# A minibinder for the Dyadobacter DUF91 domain-containing protein

Target sequence: MSENCNPFDEAKFEICQEYADRRSIVSVKDERAKSEYIIDNTKRNLIVKLRVDNCLIKGSDKRKCDFLILDCSDKIAYFIELKGGDLGGATDQIISTVHMLAPRLKNFQFCCRIIQTQTNRTTQPKYIDKINSFLKEKHKINSQFKAANLIRIKSRQYTESI

Starting binder: MSKEEAAMRVQLIFMELLDHFMDNGATEKDLDFFTDHLIQYLKEGSPIVKQMLVDLFKKFGISEEKARKILKEMADFYNN

Backbone model:
Amino acid sequence: MSENCNPFDEAKFEICQEYADRRSIVSVKDERAKSEYIIDNTKRNLIVKLRVDNCLIKGSDKRKCDFLILDCSDKIAYFIELKGGDLGGATDQIISTVHMLAPRLKNFQFCCRIIQTQTNRTTQPKYIDKINSFLKEKHKINSQFKAANLIRIKSRQYTESI
Amino acid sequence: MSKEEAAMRVQLIFMELLDHFMDNGATEKDLDFFTDHLIQYLKEGSPIVKQMLVDLFKKFGISEEKARKILKEMADFYNN
């Protein structure tokens, strides 16, 4: 049985954990843009939802994404940015967050999710696979750090199943 | 910057460019051209290939100044 894998155990971070349970639907919302990222937790994995912005990472001068979702069963950390249309800014926020929090996430694989409500286009996988293979060969990259999937939503929500 | 972070930044810029091209009417032939020549440019640094990419960016509404800035940024990350 997997246990709560939240490594942010200082008292100041208690408020940052929204929940830690095996709920069937994991939801992350941006109330202003009315966008939502959903994990359909068909495996009933133990999921920890953490607020990053203005909680795990504070300070208006620090770039940070919105939320961190930990899948304690599969050891995957999801870095979530809900963004209205500035992909470059969202990328910087995710990279900065990964850099700051990675020391506490040693045994996790990382996934990055950027939700952009200004487009409904899905990026074609064959081109992504080609550039990833090229970059992986050049840099001999360890597989822990997976490339971010760019997920764009014109509608109110995006769902993926685990 | 780690090699993993640099590769991620190149990939994300690439994904943004793909989406931009597709939103502006790029065909599969255009995307093949873009992907192949970007890889060649990053590998070899050819000024001729760079200009071919700049011309493609301009075809899809990216100014020459911005195109060159984007390509320089990708090359800088790639060589990190």
């Amino acid at each position: 049985m997997s246990e709560n894998c939240n490594p942010f155990d200082e008292a100041k971070f208690e408020i940052c954990q929204e929940y830690a349970d095996r709920r069937s639907i994991v939801s992350v919302k941006d109330e202003r843009a009315k966008s939502e990222y959903i994990i359909d937790n068909t495996k009933r994995n133990l999921i920890v939802k953490l607020r990053v912005d203005n909680c795990l990472i504070k300070g208006s001068d620090k770039r940070k994404c919105d939320f961190l979702i930990l899948d304690c069963s599969d050891k995957i950390a999801y870095f979530i940015e809900l963004k209205g249309g500035d992909l470059g800014g969202a990328t910087d926020q995710i990279i900065s967050t990964v850099h700051m929090l990675a020391p506490r996430l040693k045994n996790f694989q990382f996934c990055c999710r950027i939700i952009q409500t200004q487009t409904n286009r899905t990026t074609q996988p064959k081109y992504i696979d080609k550039i990833n293979s090229f970059l992986k060969e050049k840099h001999k990259i360890n597989s822990q750090f997976k490339a971010a999937n760019l997920i764009r939503i014109k509608s109110r929500q995006y769902t993926e199943s685990i | 910057m780690s090699k993993e972070e640099a590769a991620m930044r190149v990939q994300l810029i690439f994904m943004e460019l793909l989406d931009h091209f597709m939103d502006n009417g790029a065909t599969e032939k255009d995307l093949d051209f873009f992907t192949d020549h970007l890889i060649q440019y990053l590998k070899e640094g050819s000024p001729i290939v760079k200009q071919m990419l700049v011309d493609l960016f301009k075809k899809f509404g990216i100014s020459e100044e911005k195109a060159r800035k984007i390509l320089k940024e990708m090359a800088d990350f790639y060589n990190n």

All structures and binding changes described here are computed from modelled interfaces, not measured.

## Round 1: K3→N and D19→E

What happens with K3→N in the binder's opening loop and D19→E in its first helix?

Result: The predicted effect is neutral. Neither the starting design nor this variant can be placed reliably on the target, so there are no contacts to compare. The start remains the best design so far.

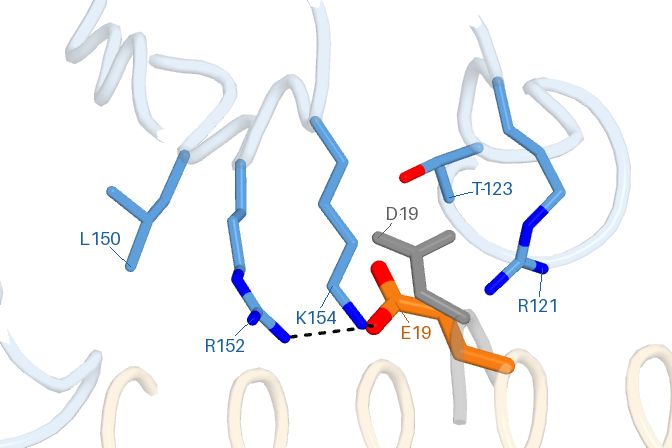
Close-up of D19→E with target R121, R152 and K154, showing the old side chain in gray, the new one in orange and target residues in blue. Dashes in these pictures mark polar contacts in a single prediction; only those that persist from model to model count as bonds in the text.

## Round 2: E28→F and L42→F

How do two phenylalanines, E28→F and L42→F, fare in the binder's second helix?

Result: They make no real difference to predicted binding and are dropped. Aromatic rings offer more nonpolar surface to bury, but no dependable binding arrangement emerges.

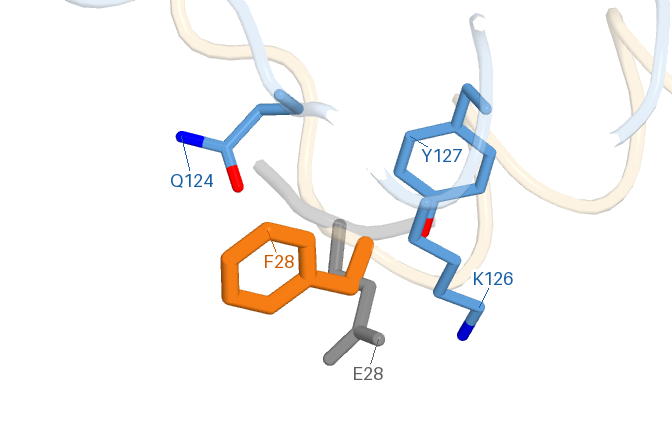
E28→F with target Q124, K126 and Y127.

## Round 3: Q11→K and I39→M

What about Q11→K in the first helix, together with I39→M in the second?

Result: Again the predicted effect is neutral. An added positive charge and a more flexible nonpolar side chain leave the binder's position unresolved, and neither is kept.

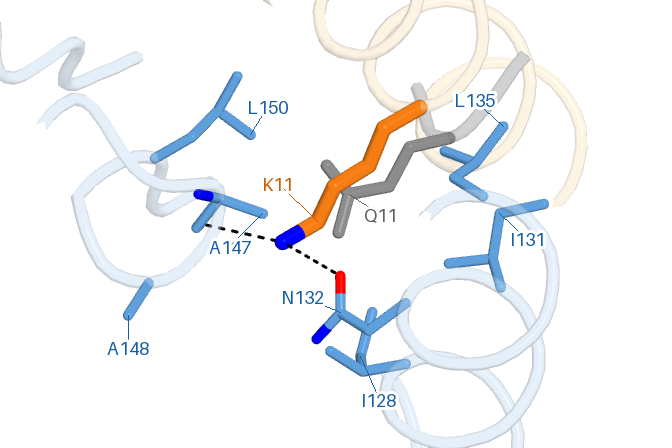
Q11→K among target I131, N132, A147 and L150.

## Round 4: R9→K, Q11→M and L12→G

How does the first helix respond to R9→K, Q11→M and L12→G?

Result: Predicted binding stays about level, so the start is retained. Glycine removes a side chain and tends to loosen helices, but without a settled complex any such cost may go unseen.

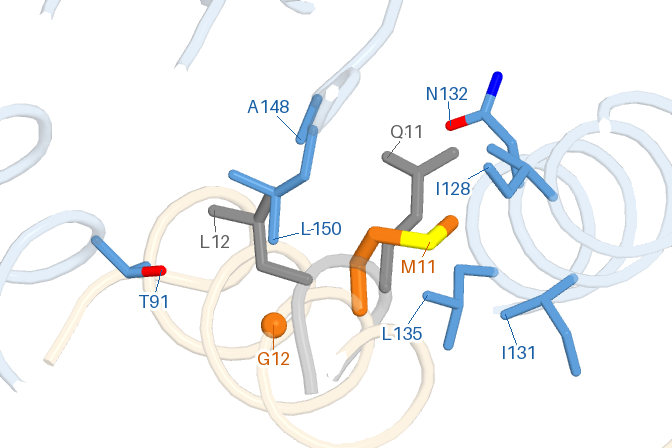
Q11→M and L12→G near target T91, N132 and L150.

## Round 5: M15→V and D23→S

What follows from two smaller side chains in the first helix, M15→V and D23→S?

Result: The pair is neutral in the prediction and is set aside. Position 15 stays nonpolar and position 23 loses its charge, with the placement as uncertain as before.

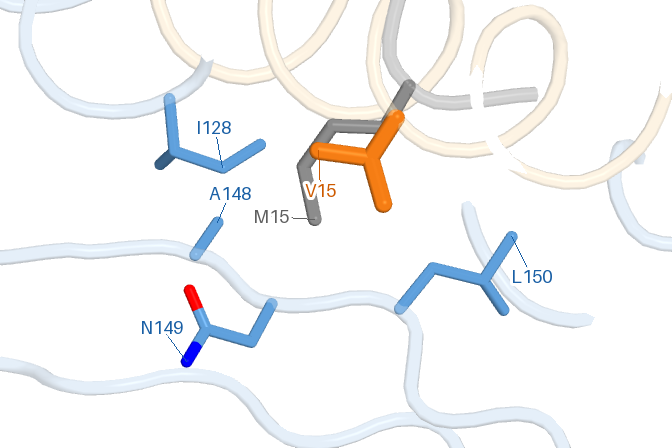
M15→V beside target I128, A148, N149 and L150.

## Round 6: M8→L and D23→H

What do M8→L and D23→H do in the same helix?

Result: Little changes in predicted binding. Leucine preserves the greasy character of position 8 and histidine replaces an acid, but no reliable interface appears. The starting design stays.

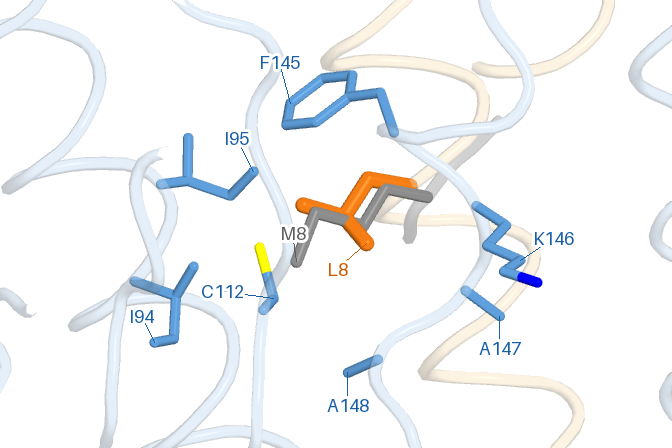
M8→L with target I94, I95 and F145.

## Round 7: R9→K, E16→I and I39→T

How does the binder take R9→K and E16→I in the first helix, plus I39→T in the second?

Result: Their combined predicted effect is neutral, and they are discarded. One helix becomes more nonpolar and the other more polar, yet the binder still finds no definite site.

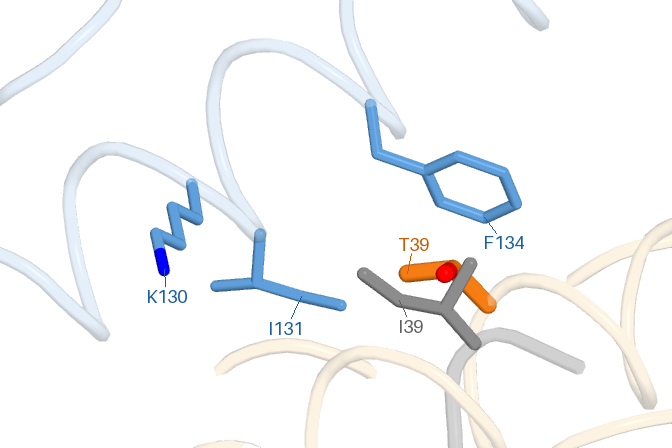
I39→T beside target K130, I131 and F134.

## Round 8: F14→R and Y78→R

What if two aromatics become arginines, through F14→R in the first helix and Y78→R in the fourth?

Result: The predicted effect is negative, so the start is kept. Charged groups may be poor substitutes for rings that could be buried, but neither design has trustworthy contacts to explain the decline.

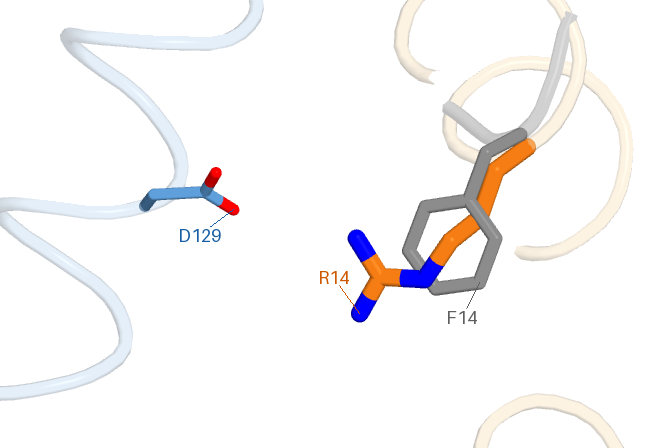
F14→R near target D129, with the old binder laid onto the new pose.

## Round 9: D36→Y and L42→Q

What comes of D36→Y and L42→Q in the second helix?

Result: The prediction is essentially unchanged. Trading an acid for a ring and a leucine for an amide leaves the complex undefined, and neither change goes forward.

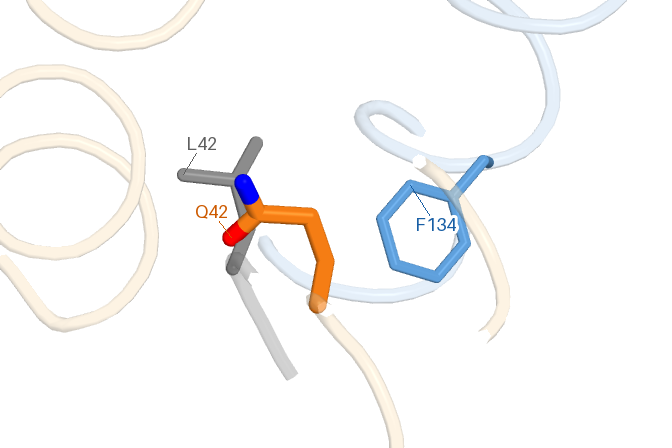
L42→Q next to target F134.

## Round 10: E4→Y and M15→D

How do E4→Y and M15→D, both in the first helix, affect the design?

Result: The predicted effect is positive, and this becomes the best design so far. The binder now takes up a defined position. Its Y4 rests against target F145 and A147, while its D15 lies against I128 and R152 and forms salt bridges with R152 and K154.

A ring suits the nonpolar patch and an acid suits the basic one, so the pair plausibly anchors the helix at separate points. Because they arrive together, neither can take the credit alone.

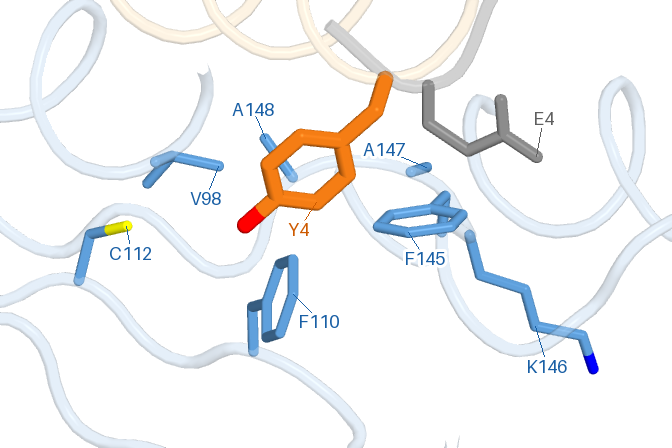
E4→Y among target V98, F110, F145 and A147.

## Round 11: Y4→E, R9→K and Q11→R

What happens when Y4→E restores the original glutamate, alongside R9→K and Q11→R in the same helix?

Result: This combination has a negative predicted effect and is dropped. The binder's placement becomes uncertain again. Previously its Y4 met target F145 and A147, its R9 paired with D92, and its Q11 sat against N132 and L150, hydrogen bonding to the L150 backbone. An acid seems a poor match for the patch that held Y4, although the other changes could also contribute.

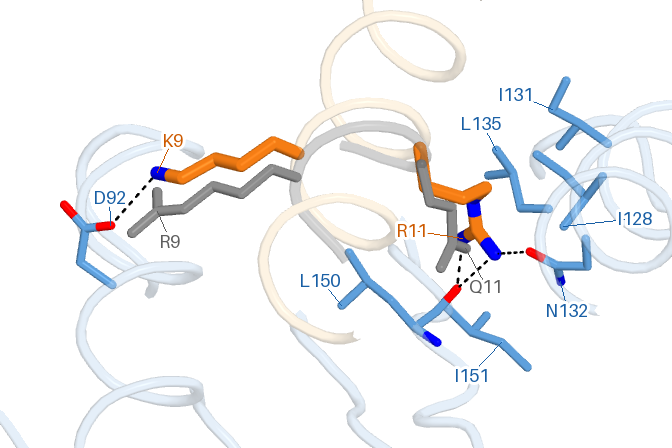
Q11→R and R9→K with target D92, N132 and L150.

## Round 12: L12→Y, E16→D and L18→V

How does the first helix handle L12→Y, E16→D and L18→V?

Result: The predicted effect is negative, and the round 10 design stands. Binder L12 and E16 had both leaned on target L87, while L18 only grazed Q124, Y127 and I128. The variant has no dependable placement. Tyrosine may crowd the surface near L87, and the shorter aspartate and valine may reach less well and weaken the helix.

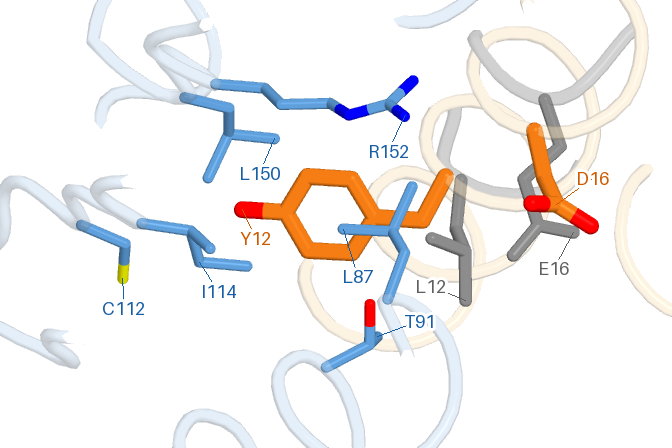
L12→Y and E16→D near target L87, T91 and L150.

## Round 13: E5→S and L31→H

What is the effect of E5→S in the first helix with L31→H in the second?

Result: It is negative in the prediction, so both are left behind. Binder E5 had touched target I95, and L31 had rested on Y127. With the changes, the complex is no longer well defined. Serine is shorter and histidine more polar, so either might give up useful nonpolar contact.

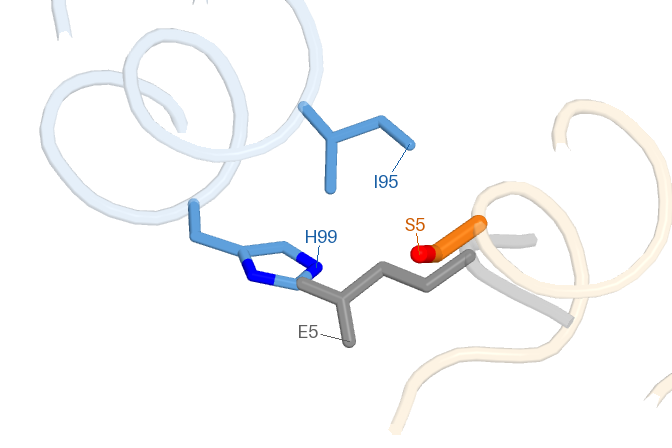
E5→S beside target I95 and H99.

## Round 14: D15→S and L18→R

Where do D15→S and L18→R, a turn apart in the first helix, take the design?

Result: The predicted effect is strongly negative, and the pair is rejected. The binder loses its defined position. Serine cannot reproduce the salt bridges from binder D15 to target R152 and K154. Arginine also puts a positive charge where L18 had brushed Q124, Y127 and I128. Both changes make the binder more positive near a basic region, a plausible reason for the large drop.

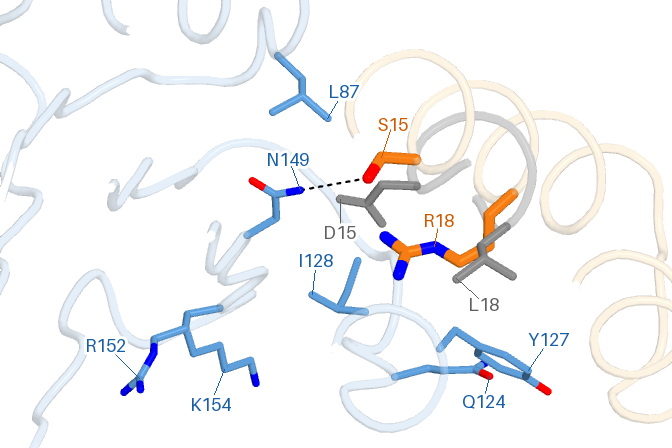
D15→S and L18→R with target Y127, I128, R152 and K154.

## Round 15: Q11→K and I39→F

What do Q11→K in the first helix and I39→F in the second bring?

Result: Together they have a strongly positive predicted effect, giving a new best design so far. Binder Q11 had lain against target N132 and L150 and hydrogen bonded to the L150 backbone. K11 keeps that bond, adds bonds to N132 and the A147 backbone, and runs alongside I131 and A147. Binder F39 retains the contacts of I39 with target I131 and F134 and also reaches K130.

Elsewhere, binder M8, L12 and L18 settle against target F145, L150 and Y127, respectively. Binder F14 and D15 lose contact with target I128, as does T35 with Y127.

Lysine's long stem and hydrogen-bonding tip seem well matched to this site, as does the broader ring at 39. Yet Q11→K was neutral alongside I39→M in round 3, so any benefit from lysine may depend on F39 or on the anchoring by Y4 and D15.

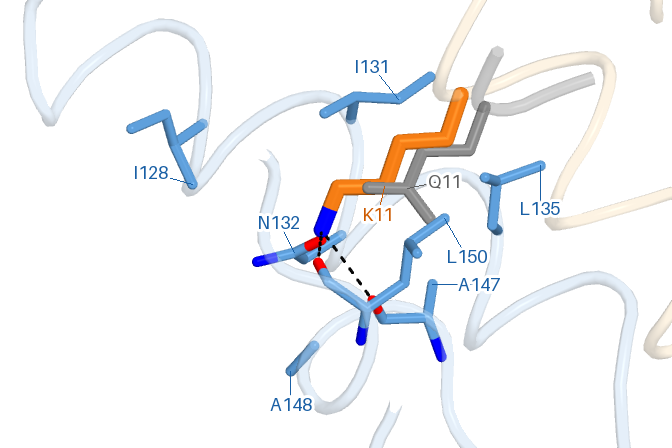
Q11→K among target I131, N132, A147 and L150.

## Round 16: F39→Y and K43→R

How do two conservative changes in the second helix, F39→Y and K43→R, play out?

Result: The predicted effect is negative and large, leaving the round 15 design in place. Binder F39 had nestled against target K130, I131 and F134, while K43 lay on F134 and formed a salt bridge with E137. The variant cannot be placed reliably. Tyrosine's hydroxyl may lack room or a bonding partner, or arginine's broader tip may fit poorly; this round cannot separate the two.

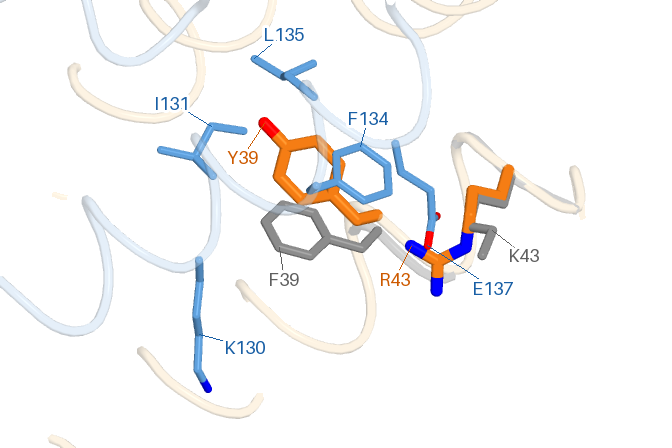
F39→Y and K43→R near target K130, I131, F134 and E137, with the variant laid onto the earlier design's pose.

## Round 17: Y4→R and E5→Q

What happens with Y4→R and E5→Q at the start of the first helix?

Result: The changes have a negative predicted effect and are not kept. Binder R4 still touches target V98 and F145, as Y4 did, and Q5 preserves the contact of E5 with I95. Binder L12 gains contact with target I114, while binder Y78 loses its contact with L135 and its backbone hydrogen bond to K138. Arginine may cover the nonpolar patch less well than a ring, but the similar local contacts do not clearly explain the decline.

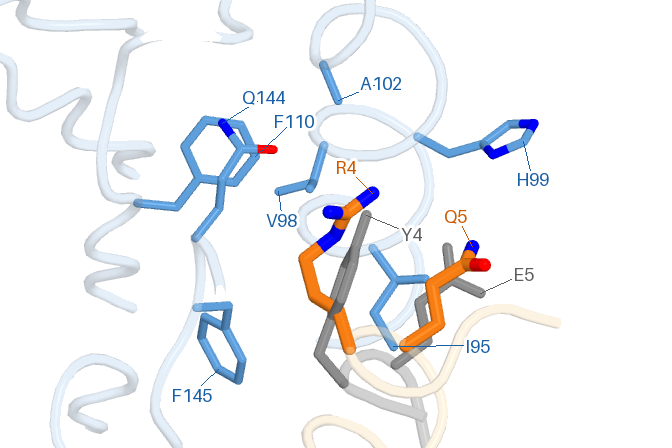
Y4→R and E5→Q with target I95, V98 and F145.

## Round 18: M1→Q, A6→G and A7→L

What do M1→Q in the opening loop and A6→G and A7→L in the first helix do?

Result: The predicted effect is positive, and all three are carried forward. Binder A7 had touched target L135 and H139; the larger L7 meets L135, K138 and F145. Binder Q1 makes a backbone hydrogen bond to target H99, where M1 had no lasting contact. Position 6 makes no consistent contact before or after. Fuller nonpolar packing by leucine is a plausible explanation, though no variant tests it alone.

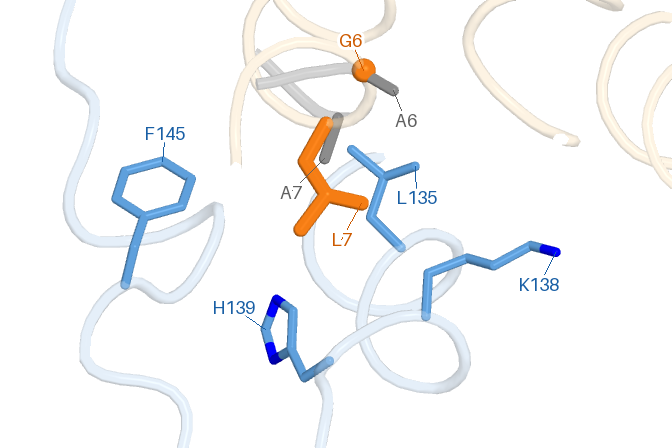
A7→L and A6→G near target L135, K138, H139 and F145.

## The overall best design

The round 18 design is the best overall, with far better predicted binding than the start and a confidently modelled interface. It carries M1→Q, E4→Y, A6→G, A7→L, Q11→K, M15→D and I39→F.

Final binder: QSKYEGLMRVKLIFDELLDHFMDNGATEKDLDFFTDHLFQYLKEGSPIVKQMLVDLFKKFGISEEKARKILKEMADFYNN

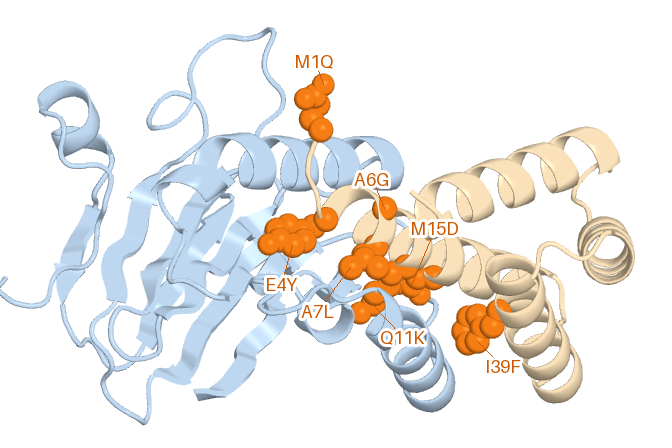
The whole final complex, with the target in pale blue, the binder in pale orange and side chains that differ from the start as orange spheres.

## What does this target want from a binder?

The predictions favor a first helix that presents nonpolar side chains near its start and acids near its end. Binder Y4, L7 and M8 gather around target F145, with Y4 also reaching V98 and F110, and L12 covers target L87, T91 and L150. Among these, binder K11 supplies hydrogen bonds to target N132 and the backbone of A147 and L150, while R9 pairs with D92. Farther along, binder D15 and D19 pair with target R152 and K154, and D23 with R121.

The modelled interface also pairs nonpolar side chains with the target helix that runs through Y127, I131 and F134. Binder F14, L18 and L31 cover Y127, and binder F39, L42 and Y78 meet F134. Binder acids E28, D32 and D36 complement target K126 and K130.

The predictions argue against replacing the ring at binder position 4 with a charge, making the region of positions 15 and 18 more positive, reshaping positions 12, 16 and 18 together, or trimming position 5 while making 31 polar. Even the mild pairing of F39→Y with K43→R is strongly disfavored. Since every round combines changes, these preferences are firmer for the combinations than for any single residue.